The target is 5-carboxymethyl-2-hydroxymuconate isomerase from Salinivibrio.

Target sequence: MPHLVMEYTDALAERVNIDQLVDDLHRAAIATGSFDPEALKSRAVPCGVWRVGAQADRSEFVHVEFRLLAGRSAQQKEAISDALTAPLREHAGHVSSLTVEVRDMDTNSYRKWVGDKQAM

Starting antibody Fv, with VH and VL each numbered sequentially: VH: EVQLVESGAEVKKPGSSVKVSCMASGGSIRLNVYSWVRQAPGQGLEWMGGIFENYRIINYAQKFQGRVTITADASTSTVYMELSSLRSEDTAVYYCARLEFYEDDGIYKHFMGVWGQGTTVTVSS VL: QSALTQPASLSGSPGQSITISCSGSSSIFGDYSYLSWYQQHPGKAPKLIIYDASKRASGVSDRLSGSKSGTTASLTISGLQAEDEADYYCSSTRSLLSTVFGGGTKLTVL

Structure prediction before any mutation:
């Protein structure tokens, strides 16, 4: 049920291995031990059109949103944020804006279907 | 049901290395966390490090950083701990343990539910 | 040095109740903690007896109970028996690959 979404200005891919960064984020989140590691889904979403403040130049950003069902304490969510910040700074420390947010998903409206290992 | 079977006792010289194995019966090691814990004679338990093979996550206690290497071979369901530059203080029983998890209201919690029998390593000067 | 503090030894007579304490900083316990207790008889591997601070592992006598309040955890053994003579360790895990053990308590049944 946790979802990790990294949105990034697509110019980032010229200097950063996006695959490796997503993998490092995925592993950092799992290492916190705050959720079932098999339930985590991680992805990166390139932004081809973006604006940063009132700047004329094309400043870059990376934003990671980590979503999980409600029930964790503030300290647990801060630990997740801290864990995700490390690989962001390591890979993309040149970027002017690196942000992480941990969000609770609405438990009452969340639905999950687990398919069988169908005849593939 | 899962059992952890460790390799036999070893006698080593100072300055050498030792590699202890831990074979898991009844399942793959890929999807579980395995830890190494040692106990010197008359002393308490000391966590050395652990591995989560499926996700390539490895961490070592600061005290052993640079001397310990933990690896896994999923094809043989075996986890290894290698300790180099042995000293007399490394004389201990070395345990492997598997973390089990417990979920309570979406909160994922861990404990060492399965332990190997221990491997005695003696470093004689 | 251990970040979790336990008394080094305790003793009790058969039938008595004893409590083993385990205390740590708020950074170890905080408002969440994956606290467990392990029992170790001489020459044997540690055995999990209590998980999640107060839940008994399968096959563990109801004479053993655990609790946690703030930065202190307690293991209570009532109706002491000779088989309870062992070493007892508390442990806290805040991440999958970061575990801390207490220094251990040697329990003697006289």
């Amino acid at each position: 049920m946790p979802h990790l979404v990294m949105e990034y200005t697509d110019a980032l891919a010229e200097r950063v291995n996006i695959d490796q960064l997503v993998d490092d984020l995925h592993r950092a989140a799992i290492a916190t031990g705050s959720f079932d590691p098999e339930a985590l889904k991680s992805r990166a979403v390139p932004c081809g059109v973006w604006r940063v403040g009132a700047q004329a130049d094309r400043s870059e950003f990376v934003h990671v949103e980590f979503r999980l069902l409600a029930g964790r304490s503030a300290q647990q969510k801060e630990a997740i944020s801290d864990a995700l910040t490390a690989p962001l700074r390591e890979h993309a420390g040149h970027v002017s804006s690196l942000t992480v947010e941990v969000r609770d998903m609405d438990t009452n409206s969340y639905r999950k279907w687990v398919g069988d290992k169908q005849a593939m | 049901e899962v059992q952890l079977v460790e390799s036999g006792a070893e006698v080593k010289k100072p300055g050498s290395s030792v590699k202890v194995s831990c074979m898991a019966s009844g399942g793959s090691i890929r999807l579980n966390v395995y830890s190494w814990v040692r106990q010197a004679p008359g002393q308490g338990l000391e966590w050395m490090g652990g591995i989560f093979e499926n996700y390539r996550i490895i961490n070592y206690a600061q005290k052993f950083q640079g001397r310990v290497t933990i690896t896994a071979d999923a094809s043989t369901s075996t986890v290894y701990m290698e300790l180099s530059s042995l000293r007399s203080e490394d004389t201990a029983v070395y345990y492997c343990a598997r973390l089990e998890f417990y979920e309570d209201d979406g909160i994922y919690k861990h404990f060492m539910g399965v332990w190997g029998q221990g491997t005695t390593v003696t470093v004689s000067s | 040095q251990s970040a979790l503090t336990q008394p080094a030894s305790l003793s009790g007579s058969p039938g008595q109740s004893i409590t083993i304490s385990c205390s740590g900083s708020s950074s170890i316990f905080g408002d969440y903690s994956y606290l467990s207790w392990y029992q170790q008889h001489p020459g044997k591997a540690p055995k999990l007896i209590i998980y999640d601070a107060s839940k008994r592992a399968s096959g563990v006598s109801d004479r053993l109970s655990g609790s946690k309040s703030g930065t202190t955890a307690s293991l209570t053994i009532s109706g002491l028996q000779a088989e309870d003579e062992a070493d007892y360790y508390c442990s806290s895990t805040r991440s999958l690959l970061s575990t801390v053990f207490g220094g251990g308590t040697k329990l003697t049944v006289l």

Every structure and outcome here is a computed prediction, not a measurement.

## Mutant 1

Problem: We need a binder at least as good as the parent, our best design so far. Is VH I57V/Y108F predicted to clear that bar?

Solution: No, it falls short. In the parent, VH Ile57 rests against the target's helical Arg27, Ile30 and Ala31, and VH Tyr108 against target Phe35 and Asp36. The mutant sheds a methyl group and a hydroxyl, but it cannot be placed reliably, and either loss could be responsible.

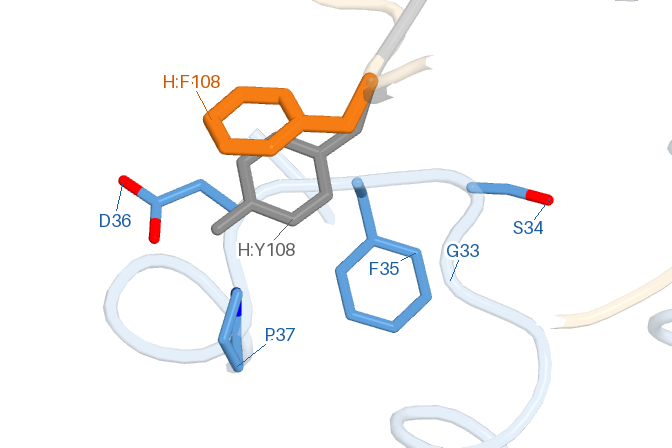
VH Y108F near target Phe35 and Asp36, with the old side chain gray, the new one orange and target residues blue. In every panel, a dashed line is a polar contact in that particular model; the description keeps to bonds found in a majority of the models.

## Mutant 2

Problem: How does VH Y55L with VL D31L compare with the parent in predicted affinity?

Solution: It falls short. VH Tyr55 ordinarily covers target Ile30 and Pro37, while VL Asp31 hydrogen-bonds to target Ser73. Leucine offers neither a flat ring nor a polar side chain, though the mutant's pose is too uncertain to show which matters.

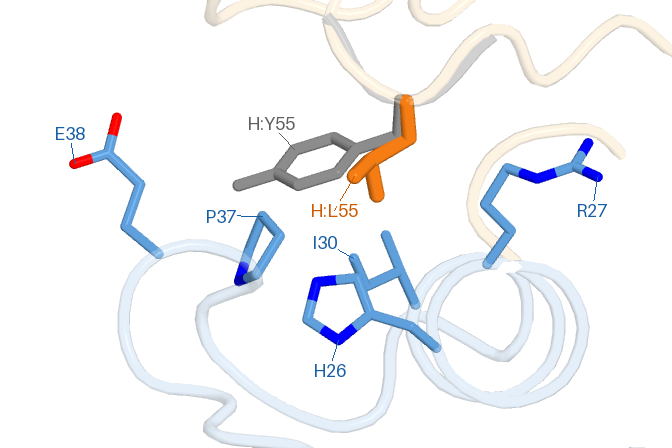
VH Y55L, laid onto the parent's pose, near target Ile30 and Pro37.

## Mutant 3

Problem: Which is expected to bind more tightly, VL Y32H or the parent?

Solution: The mutant, which becomes the parent. VL Tyr32 lies against target Gln75 and Gln76, whereas the smaller histidine makes no lasting contact. VH Ile107 gains a contact with target Gly71, and VL Asp31 loses its bond to target Ser73. These shifts do not readily explain the improvement.

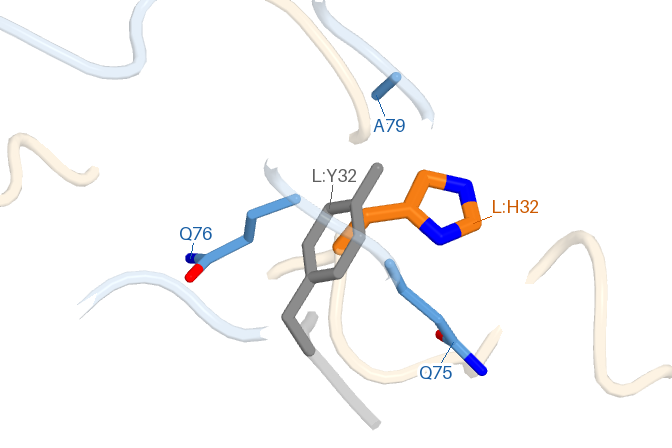
VL Y32H near target Gln75, Gln76 and Ala79, with the old binder laid onto the new pose.

## Mutant 4

Problem: Is VH Y55R a predicted stronger binder, a weaker binder, or no change?

Solution: A much weaker binder, with no dependable pose. In this parent, VH Tyr55 hydrogen-bonds to target Glu38 as well as covering Ile30 and Pro37. Arginine could in principle pair with the glutamate, but probably replaces the ring poorly on that nonpolar patch.

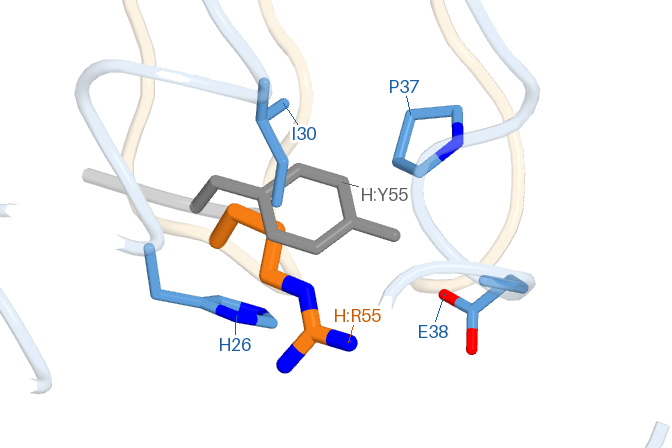
VH Y55R near target Ile30, Pro37 and Glu38.

## Mutant 5

Problem: Should VH Y108R go into the affinity-maturation round?

Solution: Yes, it is predicted to boost binding, and we carry it forward. Arginine keeps tyrosine's packing on target Phe35 and Asp36, adding a salt bridge to Asp36 and a backbone-to-backbone hydrogen bond with target Ser34. A long, positive side chain seems well suited to this acidic spot on the loop.

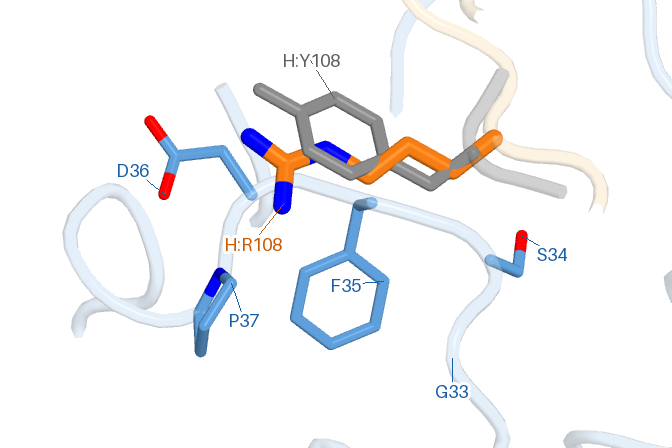
VH Y108R beside target Ser34, Phe35 and Asp36.

## Mutant 6

Problem: What does VL S95T do to predicted affinity?

Solution: Nothing discernible, so the parent stays. Serine and threonine both lean on target Thr32, and the extra methyl finds no new partner. VH Arg108 picks up packing against target Ser34 without evident benefit.

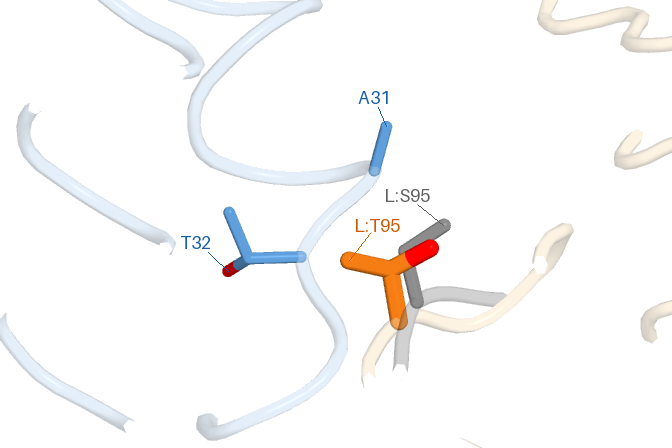
VL S95T beside target Ala31 and Thr32.

## Mutant 7

Problem: Is VH I57W/I107Q expected at least to match the parent?

Solution: No, it falls far short and has no trustworthy pose. Tryptophan may be too bulky where VH Ile57 meets the target helix at Arg27, Ile30 and Ala31. Glutamine may also disturb the packing of VH Ile107 on target Gly71 and Arg72. We cannot separate the two.

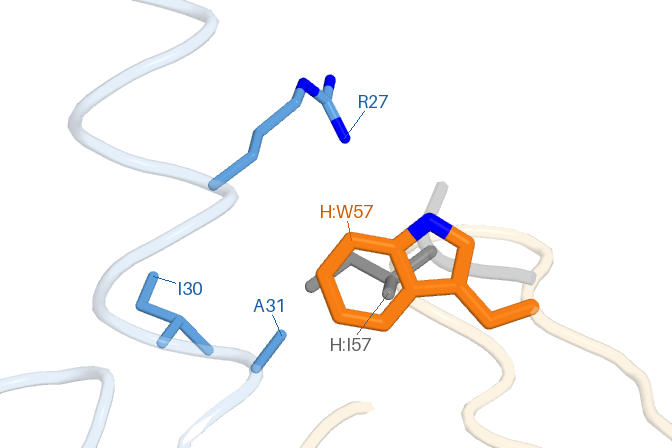
VH I57W near target Arg27, Ile30 and Ala31.

## Mutant 8

Problem: How does VH F52L with VL L97Y measure up in modelled affinity?

Solution: It trails the parent. VH Phe52 covers target Ile30 and Pro37, but leucine only grazes Ile30. VL Tyr97 reaches target Ala31 and Ala83, where leucine had no regular partner. Meanwhile VL Tyr34 gains packing on target Gln76, and VL Leu96 leaves target Gly33. Losing the phenyl ring may outweigh the gains, though neither substitution is tested alone.

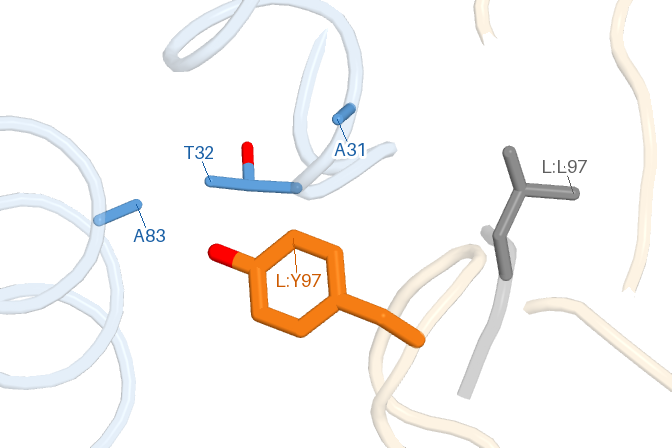
VL L97Y near target Ala31, Thr32 and Ala83.

## Mutant 9

Problem: Which is predicted to bind more tightly, the parent or VH D105G with VL F29M?

Solution: The mutant, and both substitutions are kept. Neither position touches the target consistently, before or after, so contacts give no explanation. Glycine removes a charge and could loosen CDR-H3, but that is conjecture.

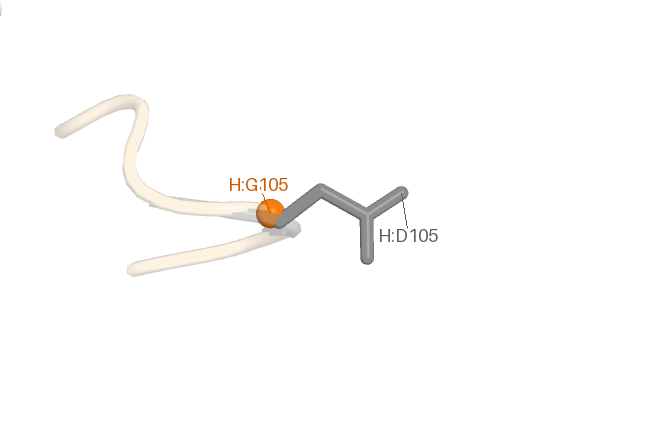
VH D105G, with no target residue close enough to draw.

## Mutant 10

Problem: Where do the predictions put VH I57F/I107Y: stronger, weaker or unchanged?

Solution: Much weaker. Aromatic rings replace VH Ile57, on the target helix, and VH Ile107, against target Arg72, and the model finds no convincing arrangement. As with mutant 7, crowding at position 57 is plausible, but position 107 changes both times too.

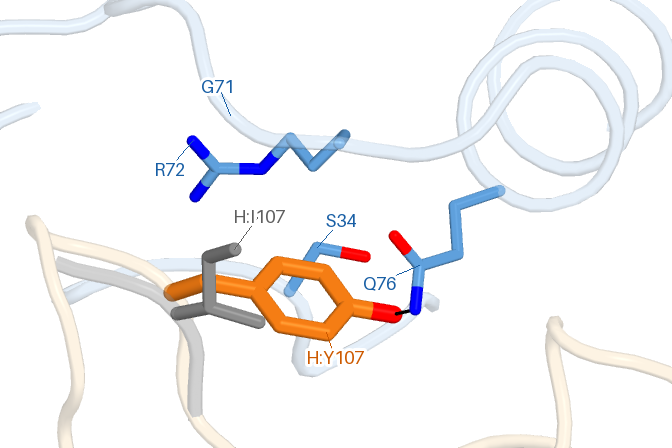
VH I107Y near target Gly71, Arg72 and Gln76.

## Mutant 11

Problem: Should VH I57L with VL T93M advance to affinity maturation?

Solution: Yes, the pair is expected to strengthen binding and joins the parent. VH Leu57 keeps isoleucine's contacts with target Arg27, Ile30 and Ala31, while VL position 93 has no stable contact in either form. VL Tyr34 switches its hydrogen bond from target Gln76 to the Thr32 backbone. VL His32, which touches target Gln75 in the parent, lets go, and VL Ser95 leaves target Thr32. This suggests a subtle reseating, which we cannot credit to one substitution.

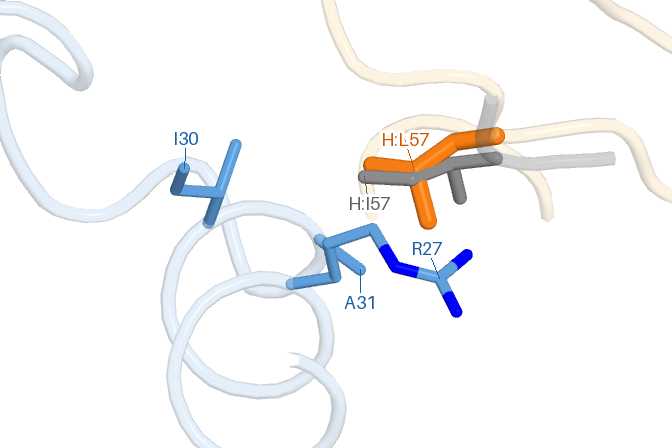
VH I57L against target Arg27, Ile30 and Ala31.

## Mutant 12

Problem: What is the computed effect of VH G106N with VL A53V on affinity?

Solution: It increases, and we keep both. VH Gly106 offers only a backbone hydrogen bond to target Arg72. Asparagine retains it, adds hydrogen bonds to Arg72 and the target's Ala70 backbone, and packs against target Met1 and Leu69, although VH Ile107 slips off target Gly71. VL position 53 has no settled contact either way. The asparagine's amide is the likelier cause, but it is not tested alone.

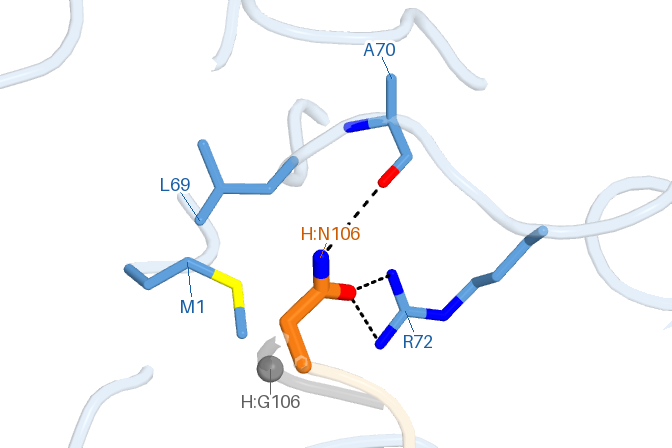
VH G106N among target Met1, Leu69, Ala70 and Arg72.

## Mutant 13

Problem: Is VH R108Y with VL D31Y predicted to hold the parent's level?

Solution: No, it drops far below. VH Tyr108 still packs on target Phe35 and Asp36, but a hydrogen bond replaces the Asp36 salt bridge, and the Ser34 backbone bond disappears. VL Tyr31 touches target Ser73 and Gln75 but lacks aspartate's backbone bond to Gln75. VH Asn106 loses a bond to target Arg72, and VL Tyr34 its bond to target Thr32, while VH Ile107 regains target Gly71. Mutant 5 suggests that removing the arginine accounts for at least some of the decline.

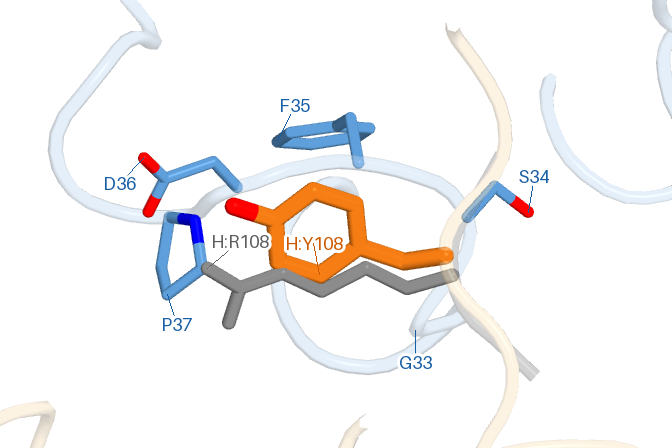
VH R108Y beside target Ser34, Phe35 and Asp36.

## Mutant 14

Problem: How does VH Y55L on its own compare with the parent in predicted affinity?

Solution: It is far weaker. Leucine touches target Arg27 and Ile30 but gives up Pro37 and the Glu38 hydrogen bond. VH Arg56 also loses its salt bridge to target Asp23, and VH Leu57 its contact with target Ile30, although VH Ile107 picks up target Gly71. Since arginine also fares badly here, tyrosine's combination of ring and hydroxyl appears to steady CDR-H2.

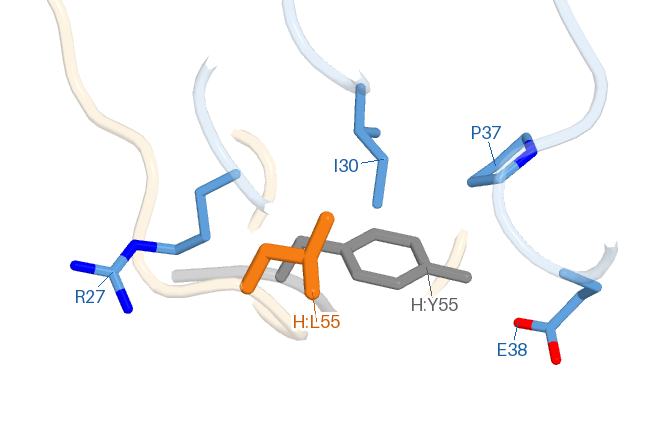
VH Y55L near target Arg27, Ile30, Pro37 and Glu38.

## Mutant 15

Problem: Which is expected to bind more tightly, VH N54L or the parent?

Solution: Neither; they look equivalent, and the parent stands. Both side chains merely brush target Glu38, which probably explains why polarity matters little here.

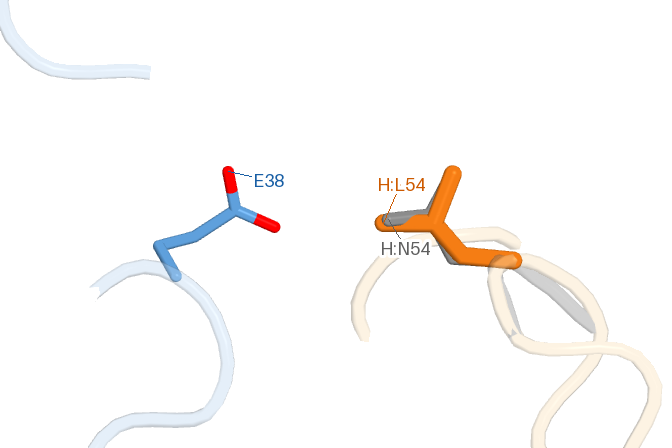
VH N54L near target Glu38.

## What the target favors

The best design comes from mutant 12 and carries VH I57L/D105G/G106N/Y108R and VL F29M/Y32H/A53V/T93M. It has a confidently modelled interface and is predicted to bind far better than the starting antibody.

Final sequence: VH: EVQLVESGAEVKKPGSSVKVSCMASGGSIRLNVYSWVRQAPGQGLEWMGGIFENYRLINYAQKFQGRVTITADASTSTVYMELSSLRSEDTAVYYCARLEFYEDGNIRKHFMGVWGQGTTVTVSS VL: QSALTQPASLSGSPGQSITISCSGSSSIMGDHSYLSWYQQHPGKAPKLIIYDVSKRASGVSDRLSGSKSGTTASLTISGLQAEDEADYYCSSMRSLLSTVFGGGTKLTVL

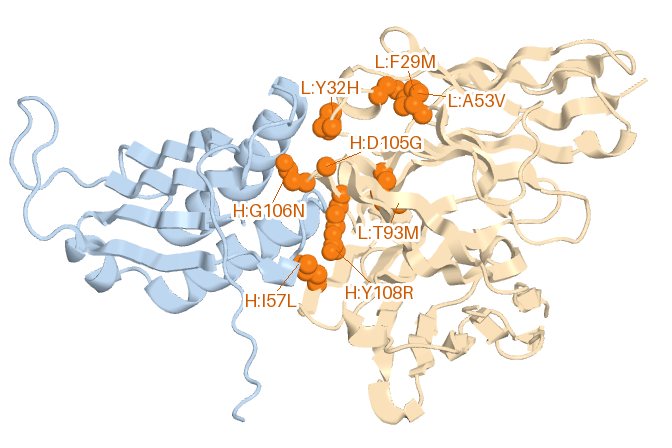
The final complex, with the target pale blue, the binder pale orange and substituted side chains as orange spheres.

The predictions favor aromatic rings over target Ile30 and Pro37: tyrosine at VH 55, which also reaches Glu38, and probably phenylalanine at VH 52. Beside them, a medium aliphatic residue at VH 57 fits the helix, and VH Arg56 pairs with target Asp23 despite nearby Arg27.

In CDR-H3, they favor arginine at VH 108 for target Asp36 and, less certainly, asparagine at VH 106 for target Ala70 and Arg72, alongside VH Ile107. VH His110, VL Tyr34 and VL Leu96 bond to the target backbone from Ala31 to Ser34. VL Asp31 and VL His32, preferred to tyrosine, meet the helix bearing target Gln75, Gln76 and Ala79.

The predictions argue against replacing VH Tyr55 with leucine or arginine, or giving up the charge of VH Arg108. Large rings at VH 57 combined with changes at VH 107 also fare badly, while the substitutions tried at VH 54 and VL 95 make little difference.